# Side-chain replacements in a minibinder against an archaeal elongation factor

The target was a transcription elongation factor, or possibly one domain of it, from a Nitrososphaerales archaeon. Its binding site comprised one face of a helix, a short strand beside it and the adjoining loops.

Target sequence: MGRRRRRVIKTMKRTLPKVYTCPQCGMASIKVSTKEENLAKIVCGNCGLRYDYPLGVKKHPIDIYNEFVDKFMSGRLVSK

Starting binder, a 72-residue minibinder with two helices: DQEQLQQIIIRILLNIIRYYQYYIRELLEELKKAKGGGGGARKELEQELQQVMQRRQRNLKRLAEALQQLLL

Here is the predicted structure of the unmutated complex.
Amino acid sequence: MGRRRRRVIKTMKRTLPKVYTCPQCGMASIKVSTKEENLAKIVCGNCGLRYDYPLGVKKHPIDIYNEFVDKFMSGRLVSK
Amino acid sequence: DQEQLQQIIIRILLNIIRYYQYYIRELLEELKKAKGGGGGARKELEQELQQVMQRRQRNLKRLAEALQQLLL
């Protein structure tokens, strides 16, 4: 019964924004680019945070963002 | 200061969860299209769906933990 159309349906029809919340500055300004097959680029248009994320396999942008945030919050990313 | 950071974290987790809900919906639509297809393509979609559902669940757990800390 995991259908969204009927029960809770007021529903998730909206197109999601292509920008994400930046974990450094808090603005909705992170863009994830997968123009290259082996590299994702994460850029904050507000504070200038940059991270190059190596891809072993093609990933959905949300998976890339999720992993980036996970690493950023754990202190494993050194942006300066 | 710490409260501001916690609020940013919660907003990030909510955004991630909403994106995964959308991703799950797209995978379910693709599974419907693959109904008559070869078993390999359908099995790959099912494995991806399972992984995405697990990622969503992990972030729901993180959200619950972050909310509990905010209330303390």

All structures and binding effects described here were computed, and however plausible, they remain unmeasured predictions.

At the start, the binder's first helix laid isoleucines and tyrosines across the site, while its second helix offered polar side chains to target D63, N66 and D70. Each design was made from, and compared with, the best design so far, called the template.

## Design 1: R11E and K32E

Binder R11, in the first helix, hydrogen-bonded to the backbone of target G26, while K32, farther along, had no lasting target contact. Under R11E and K32E, predicted affinity held steady, and the template was kept.

E11 only grazed target T21, and E32 stayed clear. Glutamate cannot donate arginine's hydrogen bond, so that bond appeared dispensable.

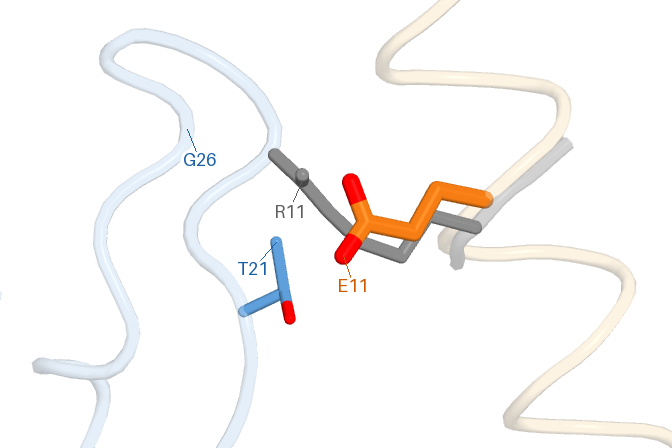
R11E near target T21 and G26, with the old side chain gray, the new one orange and target residues blue. Throughout, dashed lines are the polar contacts of just the one model drawn; a bond that most other predictions lack is treated as absent in the text.

## Design 2: N59Y

Binder N59, in the second helix, hydrogen-bonded to target N66. The model estimated that N59Y greatly diminished binding, and the replacement was dropped.

No reliable bound structure emerged. A bulky ring may have been hard to fit in this setting, but without contacts to inspect, the cause remained uncertain.

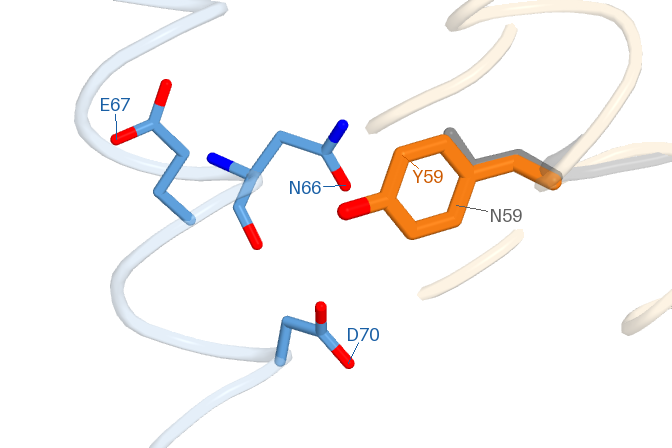
N59Y near target N66, E67 and D70, with the two designs superposed.

## Design 3: I16A and Y19W

In the binder's first helix, I16 rested against target I62, Y65 and N66, and Y19 against target L16, P17, Y20 and I62. Grafting I16A and Y19W onto the template sharply loosened its predicted grip, so neither was retained.

The complex could not be modelled with confidence. Alanine could have left a cavity, or tryptophan could have crowded its neighbours; the pair did not distinguish these possibilities.

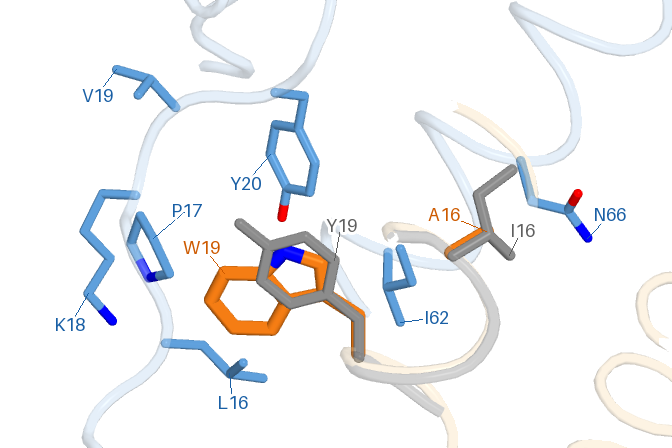
I16A and Y19W amid target L16, P17, Y20, I62 and N66, with the two designs superposed.

## Design 4: I12L and E29D

Binder I12 occupied a largely nonpolar patch formed by target T21, P23, Y65 and V69, whereas E29 lay outside the interface. Against the target, I12L and E29D made for an essentially unchanged binder in the prediction, and the template stood.

L12 lost target Y65 but kept the rest, and D29 made no contact. The patch apparently accepted a differently branched side chain of the same size.

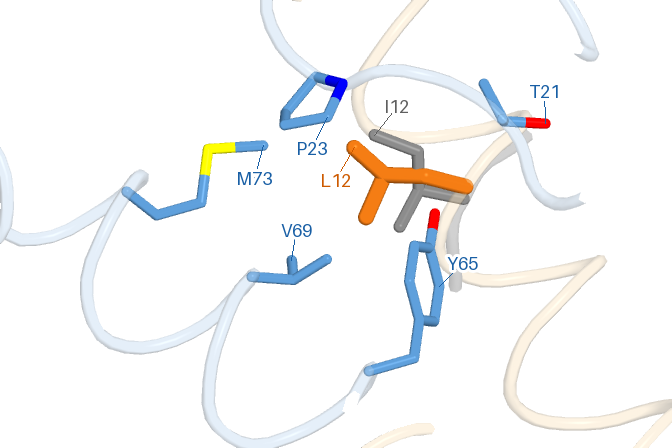
I12L beside target T21, P23, Y65, V69 and M73.

## Design 5: R11H and L28Y

These first-helix replacements removed the bond from binder R11 to target G26 and changed L28, which had no steady partner. With R11H and L28Y in place, the binder was predicted to match the template, which was retained.

H11 lay against target T21 and hydrogen-bonded to it, while Y28 stayed free. One polar contact may simply have substituted for another.

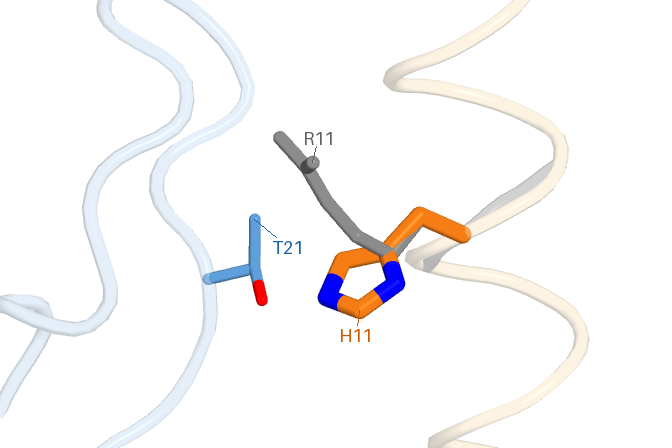
R11H beside target T21, with the two designs superposed.

## Design 6: Y19F and L28F

Binder Y19 touched target L16, P17, Y20 and I62, while L28 was off the interface. Under Y19F and L28F, computed affinity stayed about level, and neither was adopted.

F19 kept its partners except target Y20, and F28 found none. The binder shifted, its Y23 leaving target H60 and I62 for target V8 and M12. The ring at position 19 seemed sufficient without its hydroxyl here, although the shift complicated the comparison.

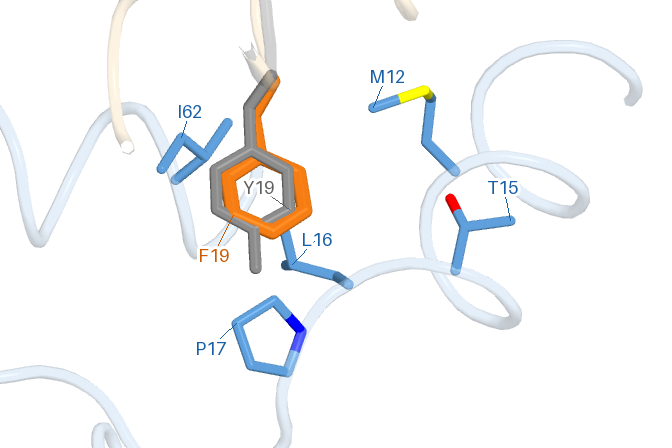
Y19F near target M12, L16, P17 and I62, with the two designs superposed.

## Design 7: R25K

Binder R25, in the first helix, made no consistent contact with the target. The model estimated that R25K did not appreciably change binding, so the template remained.

K25 just brushed target K13. Preserving the charge at a peripheral position probably altered little.

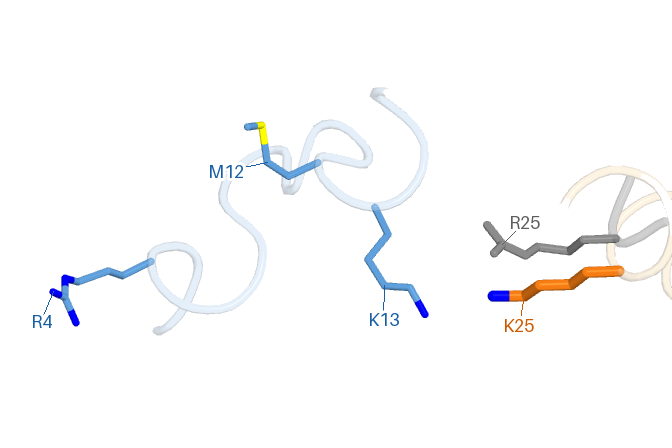
R25K near target R4, M12 and K13.

## Design 8: I8T and I16F

Binder I8 lay against target G26 in a loop, and I16 against target I62, Y65 and N66 on the helix. Grafting I8T and I16F onto the template greatly weakened its predicted hold, and both were discarded.

No dependable pose was found. Together with design 3, this suggested that position 16 preferred a medium-sized side chain, but each time a second replacement could have been responsible.

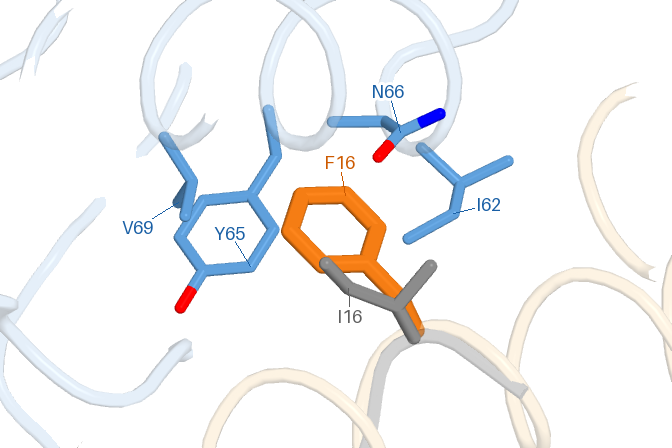
I16F among target I62, Y65, N66 and V69, with the two designs superposed.

## Design 9: R11K and N59Y

Binder R11 and N59 hydrogen-bonded to target G26 and N66, respectively. Against the target, R11K with N59Y made for a binder of about equal predicted strength, and the template was kept.

K11 lightly touched target T21 and G26, while Y59 both leaned on and hydrogen-bonded to target N66. The binder moved, and its Y20 and R55 lost contacts with target D63. This repositioning may have accommodated the tyrosine, though the contacts did not explain why lysine would permit it.

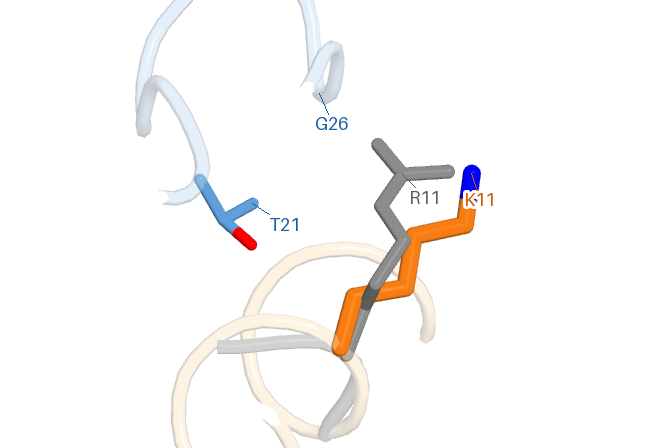
R11K near target T21 and G26, with the two designs superposed.

## Design 10: Q21N and A66M

Neither binder Q21, in the first helix, nor A66, in the second, had a steady target partner. With Q21N and A66M in place, the binder was predicted to outbind the template, and it became the new template.

N21 remained free, while M66 just reached target M73. A long, flexible side chain may have extended the nonpolar interface, but the contact was faint and neither replacement was tested alone.

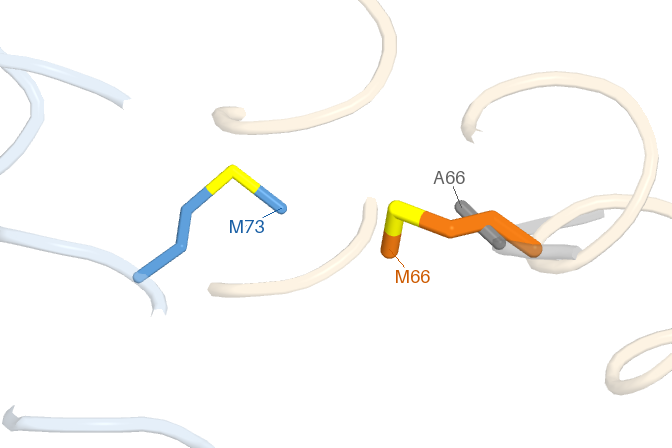
A66M near target M73, with the two designs superposed.

## Design 11: I12T and A41D

Binder I12 contacted target T21, P23, Y65 and V69, whereas A41, in the second helix, contacted no target residue. Under I12T and A41D, predicted affinity hardly moved, and the pair was not carried forward.

T12 retained only target V69, and D41 stayed clear. Meanwhile binder L13 reached target M73, and binder Y19 gained target Y65 and a bond to the backbone of target T21. These gains may have offset the smaller, more polar side chain.

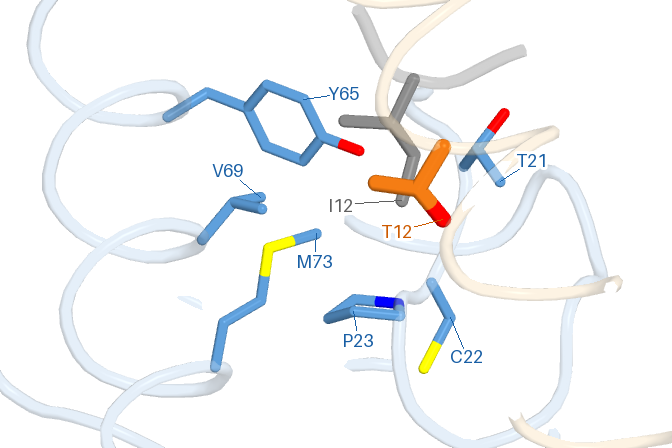
I12T beside target T21, P23, Y65, V69 and M73.

## Design 12: N15D and L63F

Binder N15 hydrogen-bonded to target T21 on the strand, while L63, in the second helix, had no stable contact. The model estimated that N15D and L63F boosted binding, and this design became the template.

D15 bonded to both the side chain and the backbone of target T21, and F63 settled against target V69, D70 and M73. The pose shifted, bringing binder L5 to target R76 and binder I8 to target M73, while binder I12 and I16 left target Y65. Aspartate is a good hydrogen-bond acceptor and phenylalanine covers more surface than leucine, so either or both could have helped.

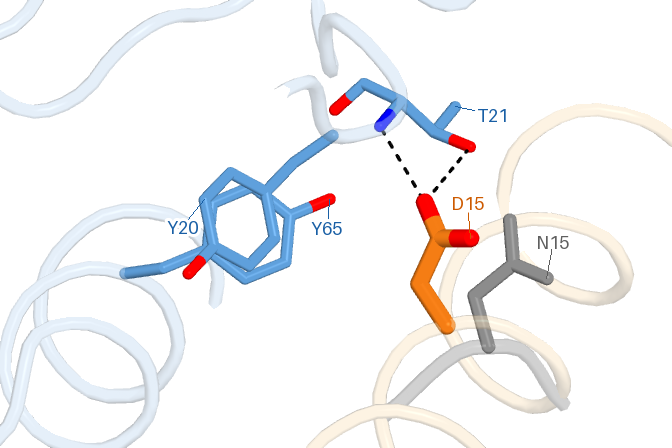
N15D beside target Y20, T21 and Y65.

## Design 13: I8V and R62Y

Binder I8 now touched target P23, G26 and M73. Binder R62, in the second helix, formed a salt bridge with target D70 and a hydrogen bond with target S74. Grafting I8V and R62Y onto the template markedly loosened its computed grip, and both were rejected.

V8 reached only target P23. Y62 hydrogen-bonded to target D70 and S74 but could not form a salt bridge, and binder F63 and M66 lost target D70. Reduced packing and the missing charge were both plausible causes.

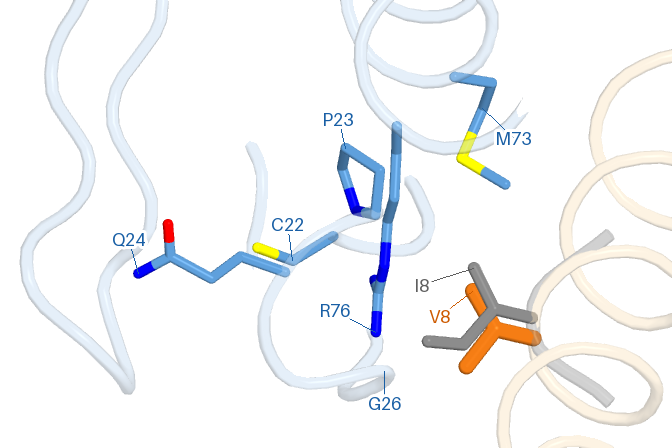
I8V near target P23, G26, M73 and R76.

## Design 14: R11W and N59Y

Binder R11 lay along target T21 and bonded to target G26, while N59 nestled against and bonded to target N66. Against the target, R11W and N59Y made for a far worse binder in the prediction, and the template stood.

The model found no trustworthy arrangement. Tyrosine at position 59 had been tolerated only alongside R11K, so it was a likely liability here, and the effect of tryptophan could not be separated.

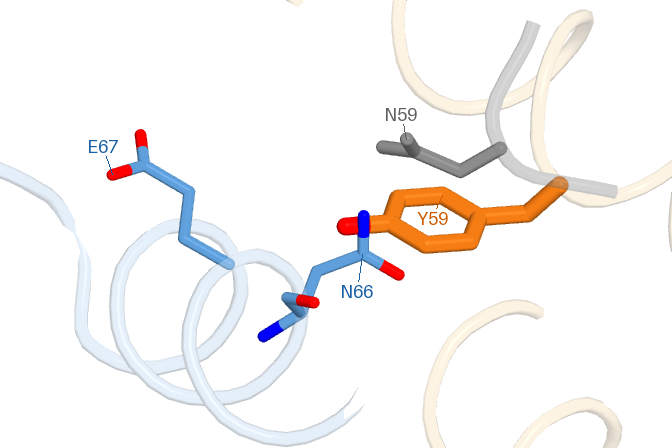
N59Y near target N66 and E67, with the two designs superposed.

## Design 15: R62Y and F63H

Binder R62 paired with target D70 and bonded to target S74, and its neighbour F63 covered target V69, D70 and M73. With R62Y and F63H in place, the binder was predicted to fall far short of the template, and it was set aside.

Y62 hydrogen-bonded to target D70, while the smaller, more polar H63 merely skimmed target V69. Binder I8 and I12 also lost target M73. The salt bridge, missing in design 13 too, was a common suspect, but both designs had also lost nonpolar contacts.

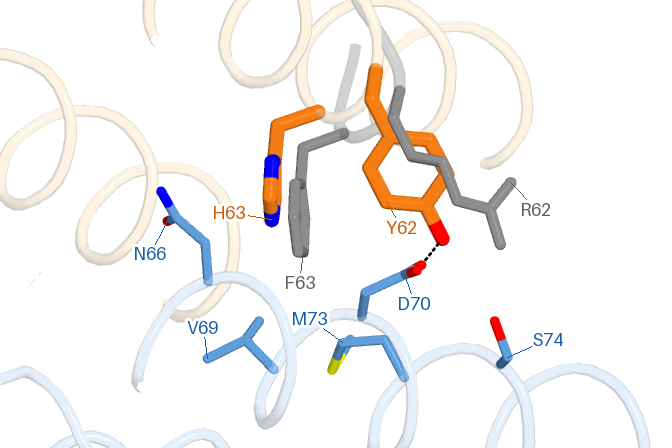
R62Y and F63H beside target N66, V69, D70, M73 and S74.

## Design 16: Y20N and Y23W

In the binder's first helix, Y20 touched target I62 and hydrogen-bonded to target D63, and Y23 rested on target H60 and I62. Under Y20N and Y23W, predicted affinity went down, and the template was retained.

N20 had no steady partner, and W23 only grazed target H60. The pose shifted, separating binder L5 from target R76 and binder I8 from target M73. Asparagine was probably too short to stand in for tyrosine, and the larger tryptophan may have fitted poorly.

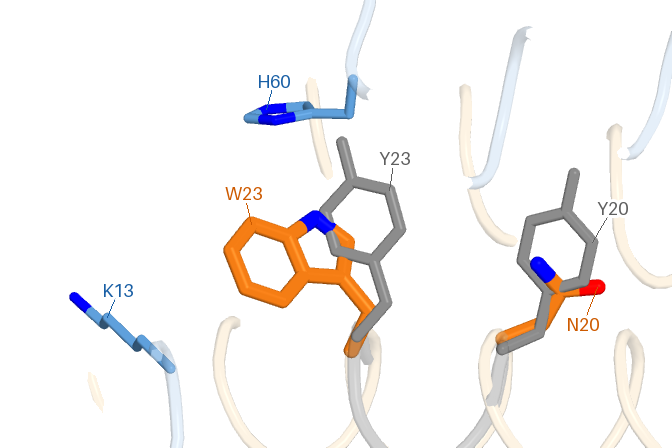
Y20N and Y23W near target K13 and H60, with the two designs superposed.

## Design 17: I8D and Y19F

Binder I8 contacted target P23, G26 and M73. Binder Y19 lay among target L16, P17, Y20 and I62 and now also bonded to the backbone of target P17 and V19. The model estimated that I8D and Y19F diminished binding, so neither was kept.

D8 scarcely met target G26, and F19 kept most of its packing but lost the hydrogen bonds. As the binder moved, D15 lost its bond to the backbone of target T21. A charge on a nonpolar patch was a likely cost. Y19F had been tolerated in design 6, but its hydroxyl may have mattered more in this template.

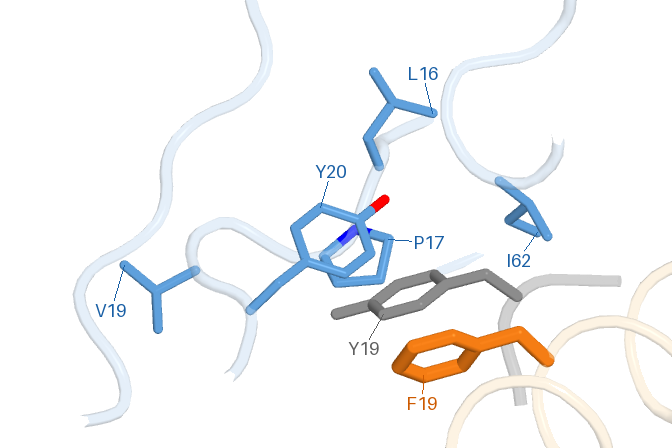
Y19F among target L16, P17, V19, Y20 and I62.

## Design 18: L60I

Binder L60, in the second helix, had no persistent target contact. Grafting L60I onto the template improved its predicted grip, and the replacement was adopted.

I60 did not touch the target either, so the contacts did not explain the gain. A subtle adjustment of the binder's own helices was one possibility.

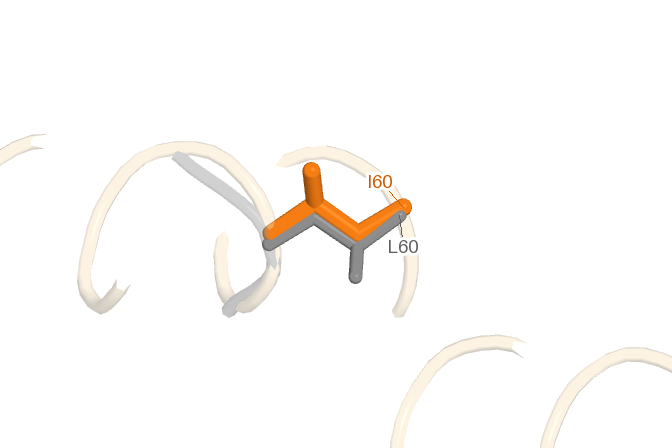
L60I, with no target residue close enough to be drawn.

## Design 19: I12T and Y20N

Binder I12 touched target T21, P23, V69 and M73, while binder Y20 touched target I62 and bonded to target D63. Against the target, I12T and Y20N made for a much poorer binder in the prediction, and both were dropped.

T12 kept only target P23 and V69, and N20 bonded to target N66 in place of its former partners. The pose shifted, and binder L5 lost target R76. Since I12T had been tolerated earlier and both designs with Y20N had declined, losing the tyrosine was the stronger suspect, perhaps compounded by thinner packing at position 12.

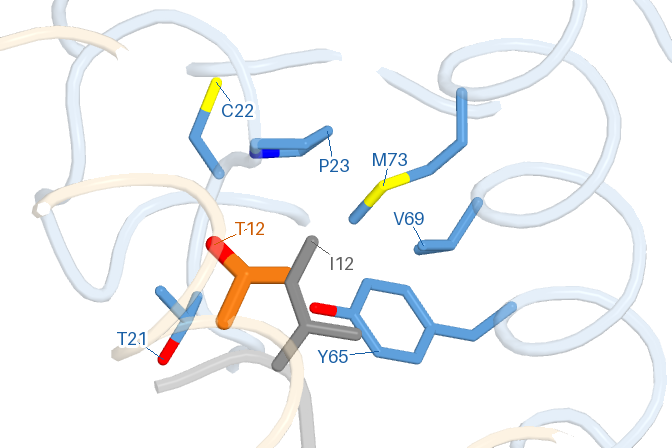
I12T amid target T21, P23, Y65, V69 and M73.

## The resulting binder

The best binder overall was design 18, which carried N15D, Q21N, L60I, L63F and A66M. It was predicted to bind far better than the starting design, and its interface was modelled with confidence.

Final sequence: DQEQLQQIIIRILLDIIRYYNYYIRELLEELKKAKGGGGGARKELEQELQQVMQRRQRNIKRFAEMLQQLLL

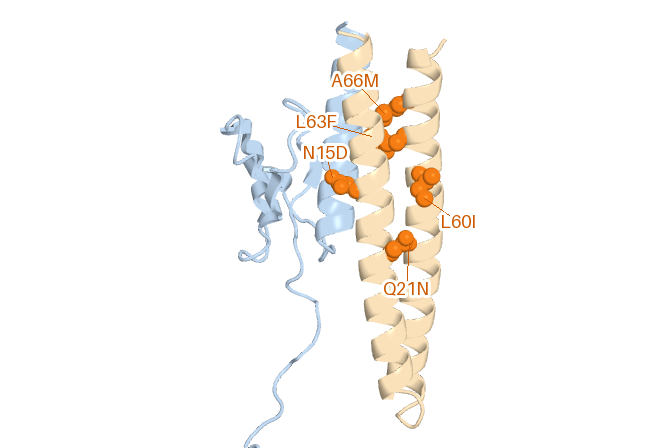
The final complex, with the target pale blue, the binder pale orange and the side chains that differ from the start as orange spheres.

## What the target wanted from a binder

The predictions favored nonpolar coverage of target P23, V69, M73 and L77. Binder I8, I9 and I12 supplied this from the first helix, and F63, M66 and L70 from the second. Binder I16 rested against target N66, while tyrosines at binder positions 19, 20 and 23 gathered around target I62.

Around this packing, the favored design placed complementary polar groups: binder D15 at target T21, Y20 and R55 at target D63, N59 at target N66, and R62 at target D70 and S74. Binder position 11 accepted several polar side chains, and isoleucine was favored over leucine at position 60 for reasons that remained unclear.

The predictions argued against smaller or more polar residues at binder position 8, large size changes at 16, asparagine at 20, tyrosine at 62 and histidine at 63, although each of these came from paired replacements. Tyrosine at 59 was strongly disfavored on its own and tolerated only with lysine at 11, in a shifted pose.